Designing a nanobody against a Marinomonas PepSY domain-containing protein

The binder, a nanobody, covers a surface of strands and adjoining loops on a PepSY domain-containing protein from Marinomonas. Hydrophobic side chains lie there among charged and polar ones.

Target sequence: MYLAKTLCTLILILSAAQAYAECPDWDARAAADKAAEKYVSGKIFKRGMVLKKHLPSKRKEVASYIYVKADDLYYTVYALINSKCNAQIIKRTNGKH

Starting nanobody: QLQLQESGPGLVKPSETLSLTCTVSGGSISTDFSAWGWIRQPPGKGLEWIGDIFYLGITDYNPSLENRVTISVDTSKNQFSLKLSSVTAADTAVYYCARINYEVGREERVDVRGQGTLVTVSS

The two are predicted to dock like this:
């Protein structure tokens, strides 16, 4: 009984997530911040900022603000976030104090 | 001296799938930060971006074509491809493959483009 209901709910949730024509800003910021933390092995110190929406793709350009303890440096990491909220890193600044 | 060359059938029947391959020479397709894309120009009209792919597989498509387009990359062959399904006469165009640079805070830019290949959709 529970297994069949759980399976249906899971499928509907996954289908709804795949239906986005555009990644919402708060999801785009979260996806970019997560990808940036992995890319430079650091932690955000400020929530990412949506800088631009590209047309016609509706990709969002997001800046992420990362502190890397190993370097004791602050980086800005830029990503494009596609309609499925997948992040592609396109630039990182030099670190600064 | 990066060069891009389109290949594939020049004639496709309505309702079938248009399939093109772009071969990259003089450089590697496996580069960070560059997208590999397809653009087309119907007769007498402007250029239309179809979509692009980063070599690790992240894609994006023109929303007007999204439900009919697949772009893929084969890094072992230094190639990327386009499939456009369910074609009609409106899909008749010159098709170009391209390397697309995304510079932060600016419009995307095609920095290398193939010579183009005419694909005609006709019975």
């Amino acid at each position: 009984m529970y297994l069949a209901k759980t399976l249906c709910t899971l499928i509907l949730i996954l289908s709804a997530a795949q239906a986005y024509a555009e990644c919402p800003d708060w999801d785009a910021r979260a996806a970019a911040d997560k990808a940036a933390e992995k890319y430079v092995s650091g932690k955000i110190f400020k929530r990412g900022m949506v800088l631009k929406k590209h047309l016609p793709s509706k990709r969002k350009e997001v800046a992420s603000y990362i502190y890397v303890k190993a370097d004791d440096l602050y980086y800005t990491v830029y990503a494009l976030i596609n309609s499925k909220c997948n992040a592609q890193i396109i630039k990182r600044t030099n670190g600064k104090h | 001296q990066l060069q891009l060359q389109e290949s594939g059938p020049g004639l496709v029947k309505p309702s079938e799938t248009l399939s093109l391959t772009c071969t990259v020479s003089g450089g590697s397709i496996s580069t960070d930060f560059s997208a590999w894309g397809w653009i087309r120009q119907p007769p007498g009209k402007g250029l239309e971006w179809i979509g692009d792919i980063f070599y690790l597989g992240i894609t994006d498509y023109n929303p007007s074509l999204e439900n009919r387009v697949t772009i893929s990359v084969d890094t072992s062959k230094n190639q990327f491809s386009l499939k456009l399904s369910s074609v009609t006469a409106a899909d008749t165009a010159v098709y170009y493959c391209a390397r697309i640079n995304y510079e932060v805070g600016r419009e995307e830019r095609v920095d290398v483009r193939g010579q183009g290949t005419l694909v005609t959709v006709s019975s």

Numbering is sequential along each chain rather than by an antibody scheme, and residues belong to the binder unless marked as the target's. At the start, the three binding loops (CDR1, CDR2 and CDR3) together cover target Tyr78, Leu80, Ile89 and Ile90, while Asp52 and Asp60 form salt bridges with target Arg59. All structures and effects on binding here are computed, not measured.

1. What does lysine in place of Arg106 do in CDR3? Prediction: Predicted affinity is essentially unchanged, and arginine stays. Its backbone hydrogen-bonds to target Lys52, whereas lysine only grazes target Lys52 and His54. The charge is preserved, and the lost bond seems to matter little.

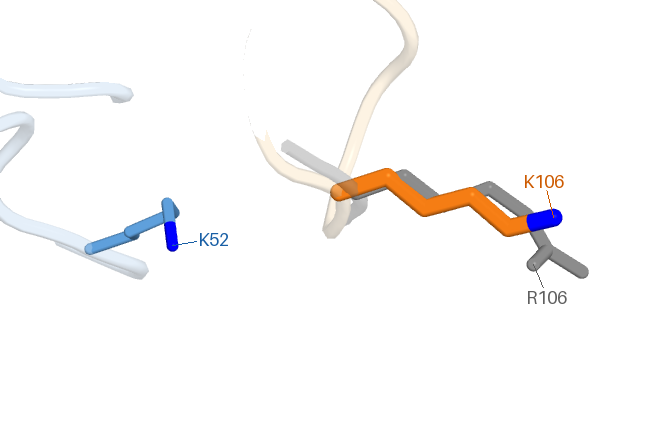
Lysine (orange) in place of Arg106 (gray), with target Lys52 (blue). Dashes in these pictures mark polar contacts in a single prediction; some don't hold up in repeat predictions, and the text doesn't count them.

2. What about serine in place of Thr59 in CDR2? Prediction: Predicted affinity is higher, and serine is carried forward. Both residues hydrogen-bond through their backbone to target Asn82, but neighboring Asp60 gains hydrogen bonds to the backbone and side chain of target Ser83. Removing threonine's methyl group may let this stretch settle against the target loop.

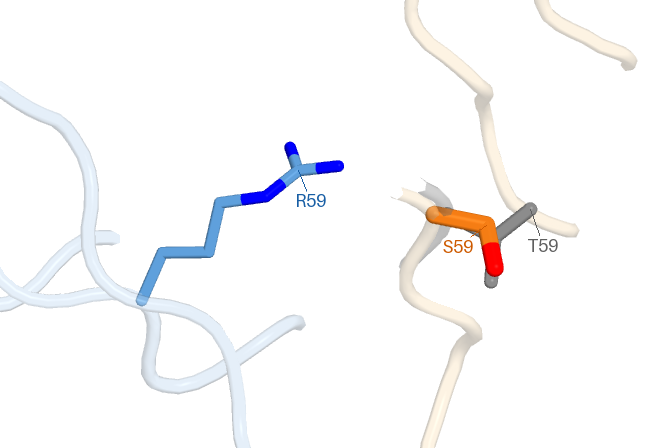
Serine in place of Thr59, with target Arg59.

3. How does a candidate fare with asparagine in place of Ile58, tryptophan in place of Asp60 and tyrosine in place of Glu108? Prediction: It is expected to be a weaker binder than the best design so far and is dropped. Asn58 adds a hydrogen bond to target Gln88, and Trp60 spreads over more surface. However, the bonds from Asp60 to target Ser83 and from Glu108 to target His54 vanish, along with some packing elsewhere. The new contacts apparently cannot compensate.

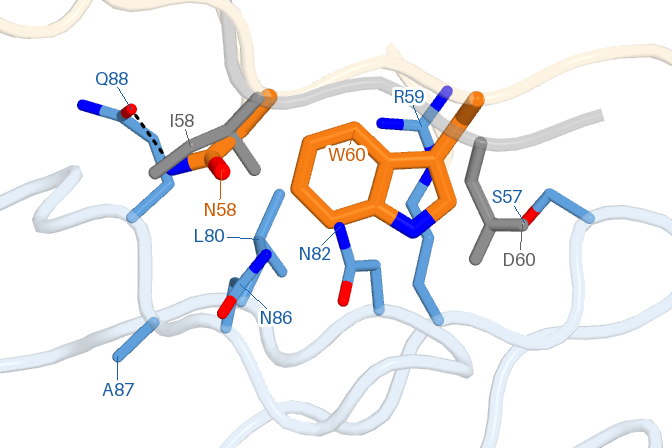
Tryptophan at 60 and asparagine at 58, with target Arg59, Leu80, Asn82 and Gln88.

4. What follows from threonine in place of Ser59, leucine in place of Asp60 and glutamate in place of Gly105? Prediction: Predicted affinity decreases sharply, and no reliable complex emerges. Leucine's side chain cannot reproduce aspartate's hydrogen bonds to target Ser83. The Gly105 backbone bonds to target Glu61, so glutamate there might bring like charges together.

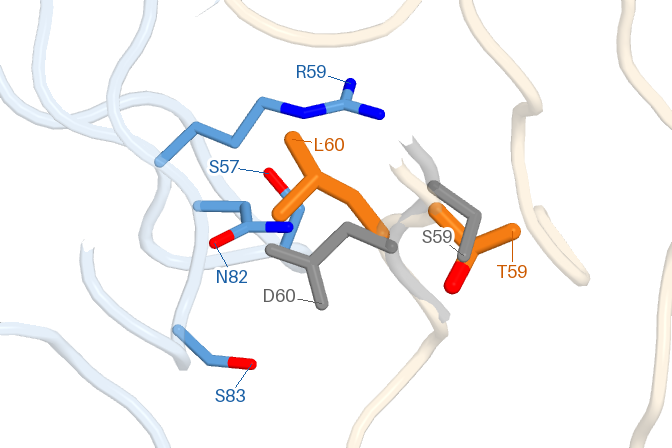
Leucine at 60 and threonine at 59, overlaid on the earlier pose, with target Arg59, Asn82 and Ser83.

5. What happens with glutamate in place of Phe54, glutamine in place of Ile58 and phenylalanine in place of Gly105? Prediction: The combination is predicted to diminish binding greatly, leaving the binder's placement uncertain. Phe54 rests against target Leu80, Gln88 and Ile90, a largely hydrophobic patch that probably suits a charge poorly. Altered packing between position 58 and target Gln88, or bulk at 105, could also contribute.

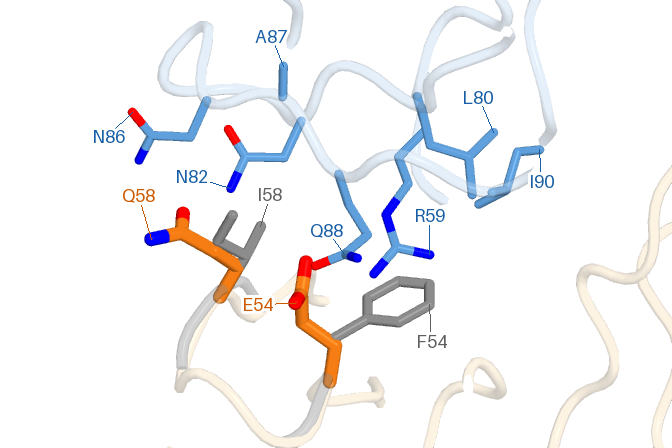
Glutamate at 54 and glutamine at 58, overlaid on the earlier pose, with target Leu80, Gln88 and Ile90.

6. What about isoleucine in place of Ser59, threonine in place of Tyr102 and leucine in place of Val104? Prediction: This candidate is far inferior by the score and has no dependable pose. Tyr102 hydrogen-bonds to target Arg59 while leaning on target Leu80, and threonine is probably too short to do both. The larger side chains at 59 and 104 may share the blame.

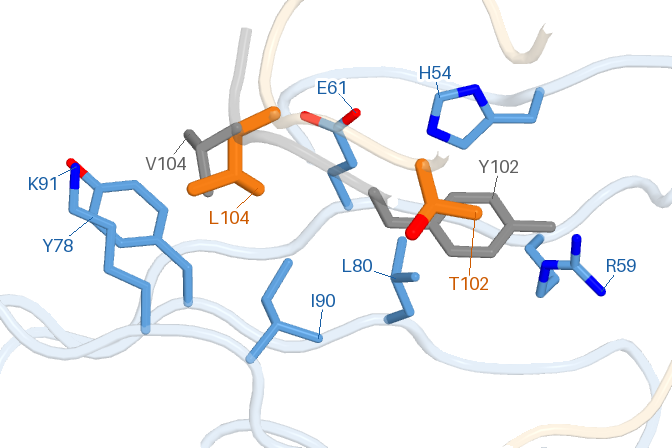
Leucine at 104 and threonine at 102, with target Arg59, Tyr78, Leu80 and Ile90.

7. What comes of threonine in place of Asp32, tyrosine in place of Phe54 and glutamate in place of Tyr102? Prediction: Predicted affinity is much lower, and the new contacts cannot be assigned. Asp32 has no lasting contact to lose, but both original rings touch target Leu80. Adding a hydroxyl to one and exchanging the other for a charge may disrupt that hydrophobic cluster.

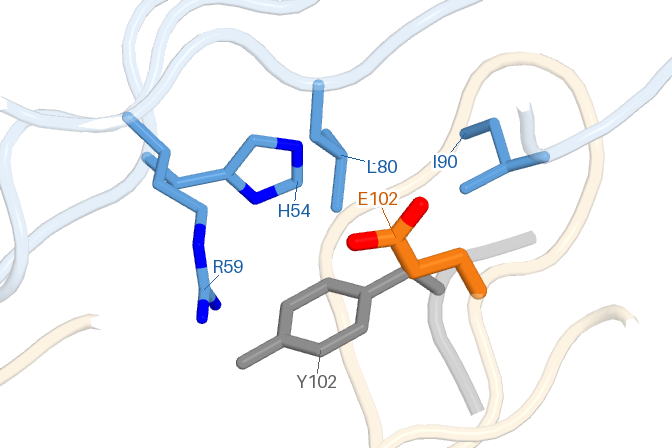
Glutamate at 102, overlaid on the earlier pose, with target His54, Arg59, Leu80 and Ile90.

8. How do glycine in place of Asp32, leucine in place of Phe33 and isoleucine in place of Val104 fare? Prediction: The candidate roughly ties by the score and is not adopted. Leu33 holds target Ile90 but loses target Ile89, Ile104 trades target Lys91 for target Glu61, and Tyr102 gains packing against target His54. These shifts may offset one another.

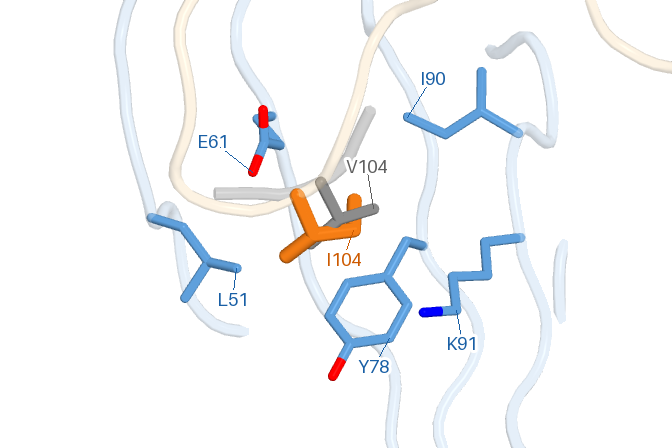
Isoleucine in place of Val104, with target Glu61, Tyr78, Ile90 and Lys91.

9. What does threonine in place of Leu56 do in CDR2? Prediction: It is predicted to boost binding and joins the best design so far. Leucine has no stable partner on the target, whereas threonine hydrogen-bonds to target Gln88. A small side chain with a hydroxyl plausibly suits that amide better than a hydrocarbon does.

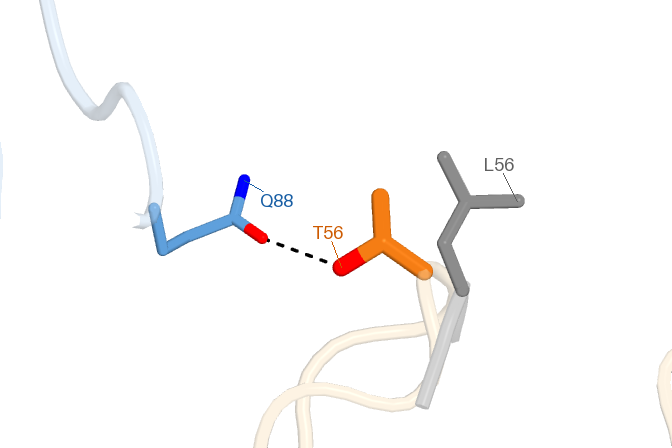
Threonine in place of Leu56, with target Gln88.

10. What about asparagine in place of Asp32 in CDR1? Prediction: Predicted affinity stays about level, so aspartate remains. Aspartate makes no consistent contact, and asparagine only brushes target Tyr39, Gln88, Ile89 and Ile90. Meanwhile, Phe33 loses its packing against target Ile89.

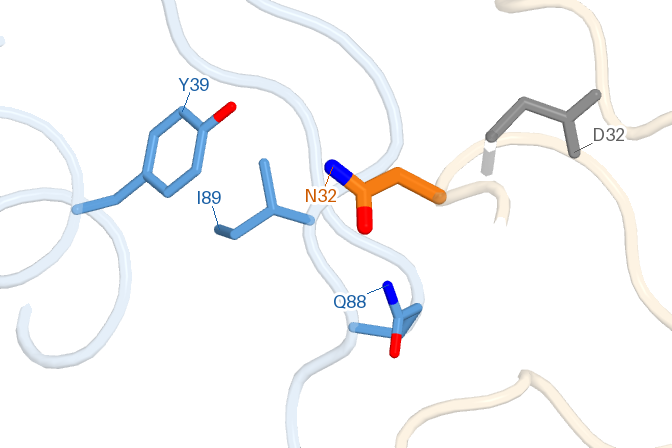
Asparagine in place of Asp32, with target Tyr39, Gln88 and Ile89.

11. What happens with serine in place of Thr31, glycine in place of Glu103 and lysine in place of Arg106? Prediction: Expected binding is much the same, and none is kept. Position 31 stays out of steady contact, Gly103 newly grazes target Glu61, and either residue at 106 skims target Lys52 and His54. These positions appear peripheral, although Phe33 does gain contact with target Tyr39.

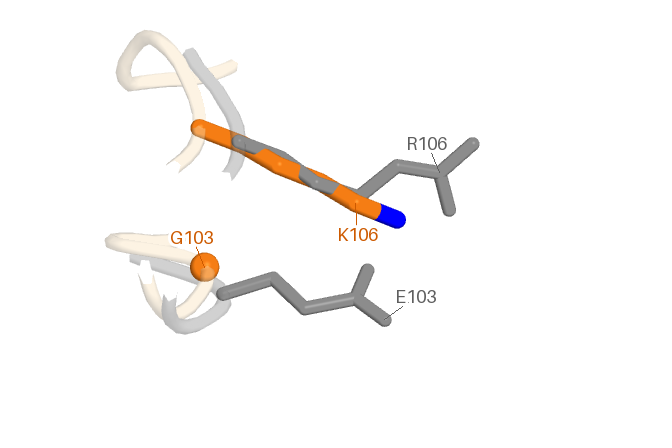
Lysine in place of Arg106 and glycine in place of Glu103.

12. What follows from tyrosine in place of Ile58, isoleucine in place of Tyr102 and phenylalanine in place of Val104? Prediction: A far weaker binder is expected, with no trustworthy pose. Isoleucine cannot supply tyrosine's hydrogen bond to target Arg59. The new rings may also crowd the places where Ile58 meets target Gln88 and Val104 meets target Tyr78, Ile90 and Lys91.

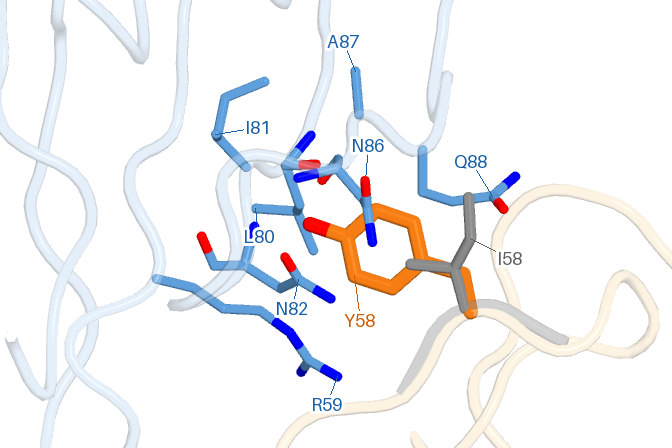
Tyrosine at 58, overlaid on the earlier pose, with target Asn82, Asn86 and Gln88.

13. What does lysine in place of Arg106 do alone, now that Thr56 is present? Prediction: Predicted affinity hardly moves, and arginine is retained. Both side chains only skirt target Lys52 and His54, which suggests they are interchangeable here. Phe33 loses target Ile89 at no evident cost.

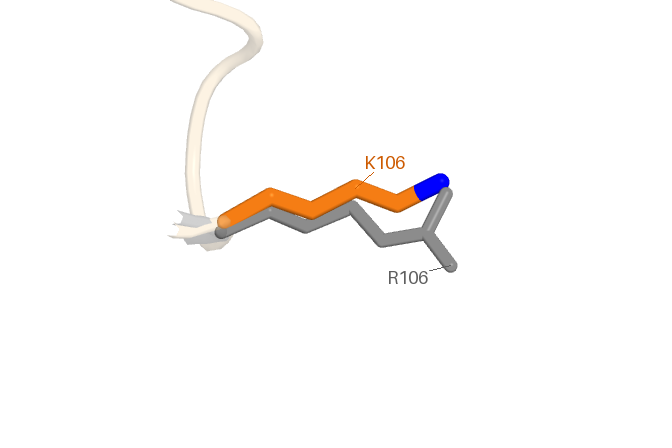
Lysine in place of Arg106.

14. How do threonine in place of Phe54, aspartate in place of Ser59 and glutamine in place of Asp60 fare? Prediction: Predicted affinity decreases, and all are discarded. Asp59 and Gln60 preserve the hydrogen bonds to target Asn82 and Ser83, but Thr54 no longer reaches target Leu80 or Ile90. Despite some new contacts, the bonds from Thr56 to target Gln88 and from Glu108 to target His54 also go. Losing the ring is a plausible cause, though it is not tested alone.

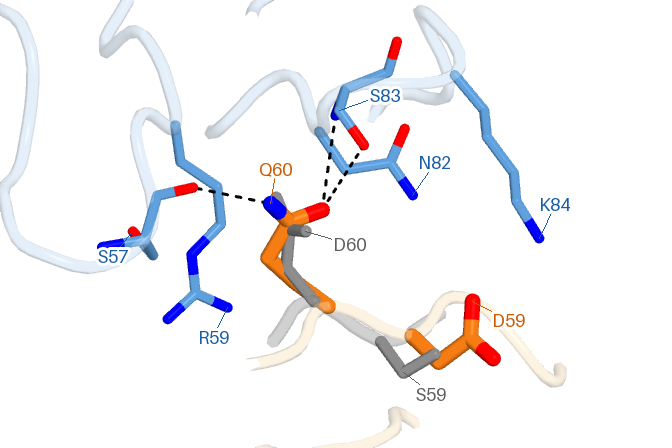
Glutamine at 60 and aspartate at 59, with target Ser57, Arg59, Asn82 and Ser83.

15. What comes of arginine in place of Ser30, serine in place of Thr31 and asparagine in place of Asp32? Prediction: Predicted affinity increases, and all three are carried forward. Positions 30 and 31 lack lasting contacts before and after, but the Asn32 backbone now hydrogen-bonds to target Gln88. Framework Glu66 gains a salt bridge with target Lys84, Ile58 reaches target Asn82, and Phe54 trades target Ile90 for target Arg59, while Phe33 and Asp60 shed some packing. Since Asn32 alone is neutral in candidate 10, the substitutions may act together to reseat the binder.

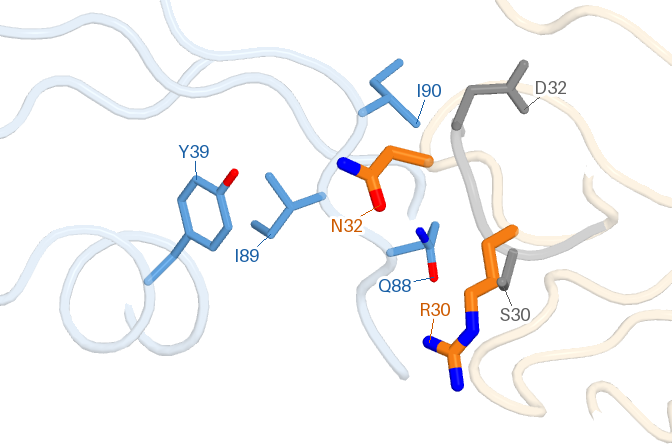
Asparagine at 32 and arginine at 30, the old binder overlaid on the new pose, with target Tyr39, Gln88, Ile89 and Ile90.

16. What does isoleucine in place of Val104 do alone? Prediction: Predicted affinity is far lower, so valine stays. Isoleucine keeps target Tyr78 and Ile90 but exchanges target Lys91 for target Glu61. The recently gained contacts of Asn32, Phe54 and Ile58 disappear. Because candidate 8 tolerates this substitution, the extra carbon may conflict specifically with the new seating.

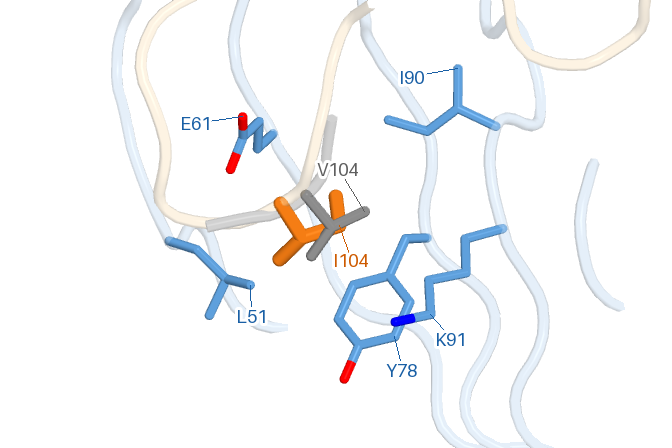
Isoleucine in place of Val104, with target Glu61, Tyr78, Ile90 and Lys91.

17. What about histidine in place of Asn101 in CDR3? Prediction: The candidate is inferior by the score and is set aside. Neither residue steadily touches the target. Glu108 exchanges its hydrogen bonds to target His54 and Leu55 for a bond from its backbone to target His54 and another to target Ser57. This hints at a shifted loop, but the contacts do not clearly explain the loss.

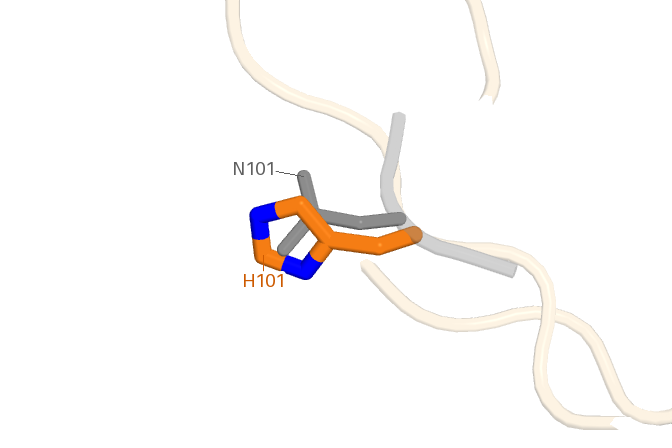
Histidine in place of Asn101.

The best design overall is candidate 15, which carries Arg30, Ser31, Asn32, Thr56 and Ser59. Its complex is modelled with confidence, and its predicted affinity is far higher than the starting nanobody's.

Final nanobody: QLQLQESGPGLVKPSETLSLTCTVSGGSIRSNFSAWGWIRQPPGKGLEWIGDIFYTGISDYNPSLENRVTISVDTSKNQFSLKLSSVTAADTAVYYCARINYEVGREERVDVRGQGTLVTVSS

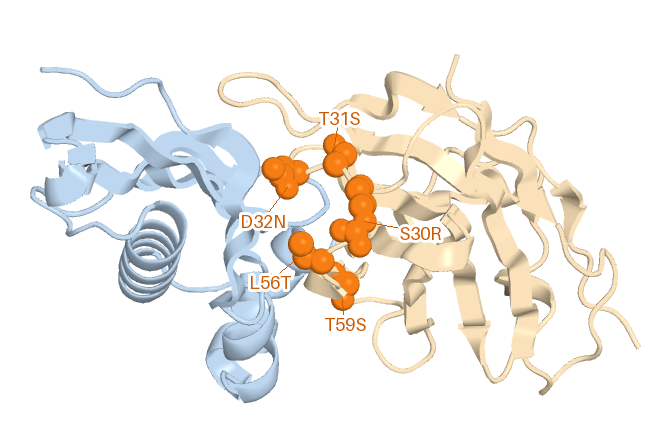
The whole final complex, with the target pale blue, the binder pale orange and side chains that differ from the start as orange spheres.

What does this target want from a binder? The predictions favor hydrophobic cover for target Tyr78, Leu80 and Ile90, supplied by Phe33, Phe54, Tyr102 and a compact Val104. Around that patch they favor polar partners: Asp52 and Tyr102 for target Arg59, Thr56 and the Asn32 backbone for target Gln88, and a small Ser59 beside Asp60 for target Asn82 and Ser83. Glu66 and Glu107 pair with target Lys84 and Lys52, while Gly105 and Glu108 hydrogen-bond to target Glu61 and His54. Position 106 accepts arginine or lysine.

In the final design, the predictions disfavor isoleucine at 104 and histidine at 101. They also argue against removing the rings at 54 and 102, making position 60 hydrophobic or enlarging Gly105, although that evidence comes only from combined substitutions.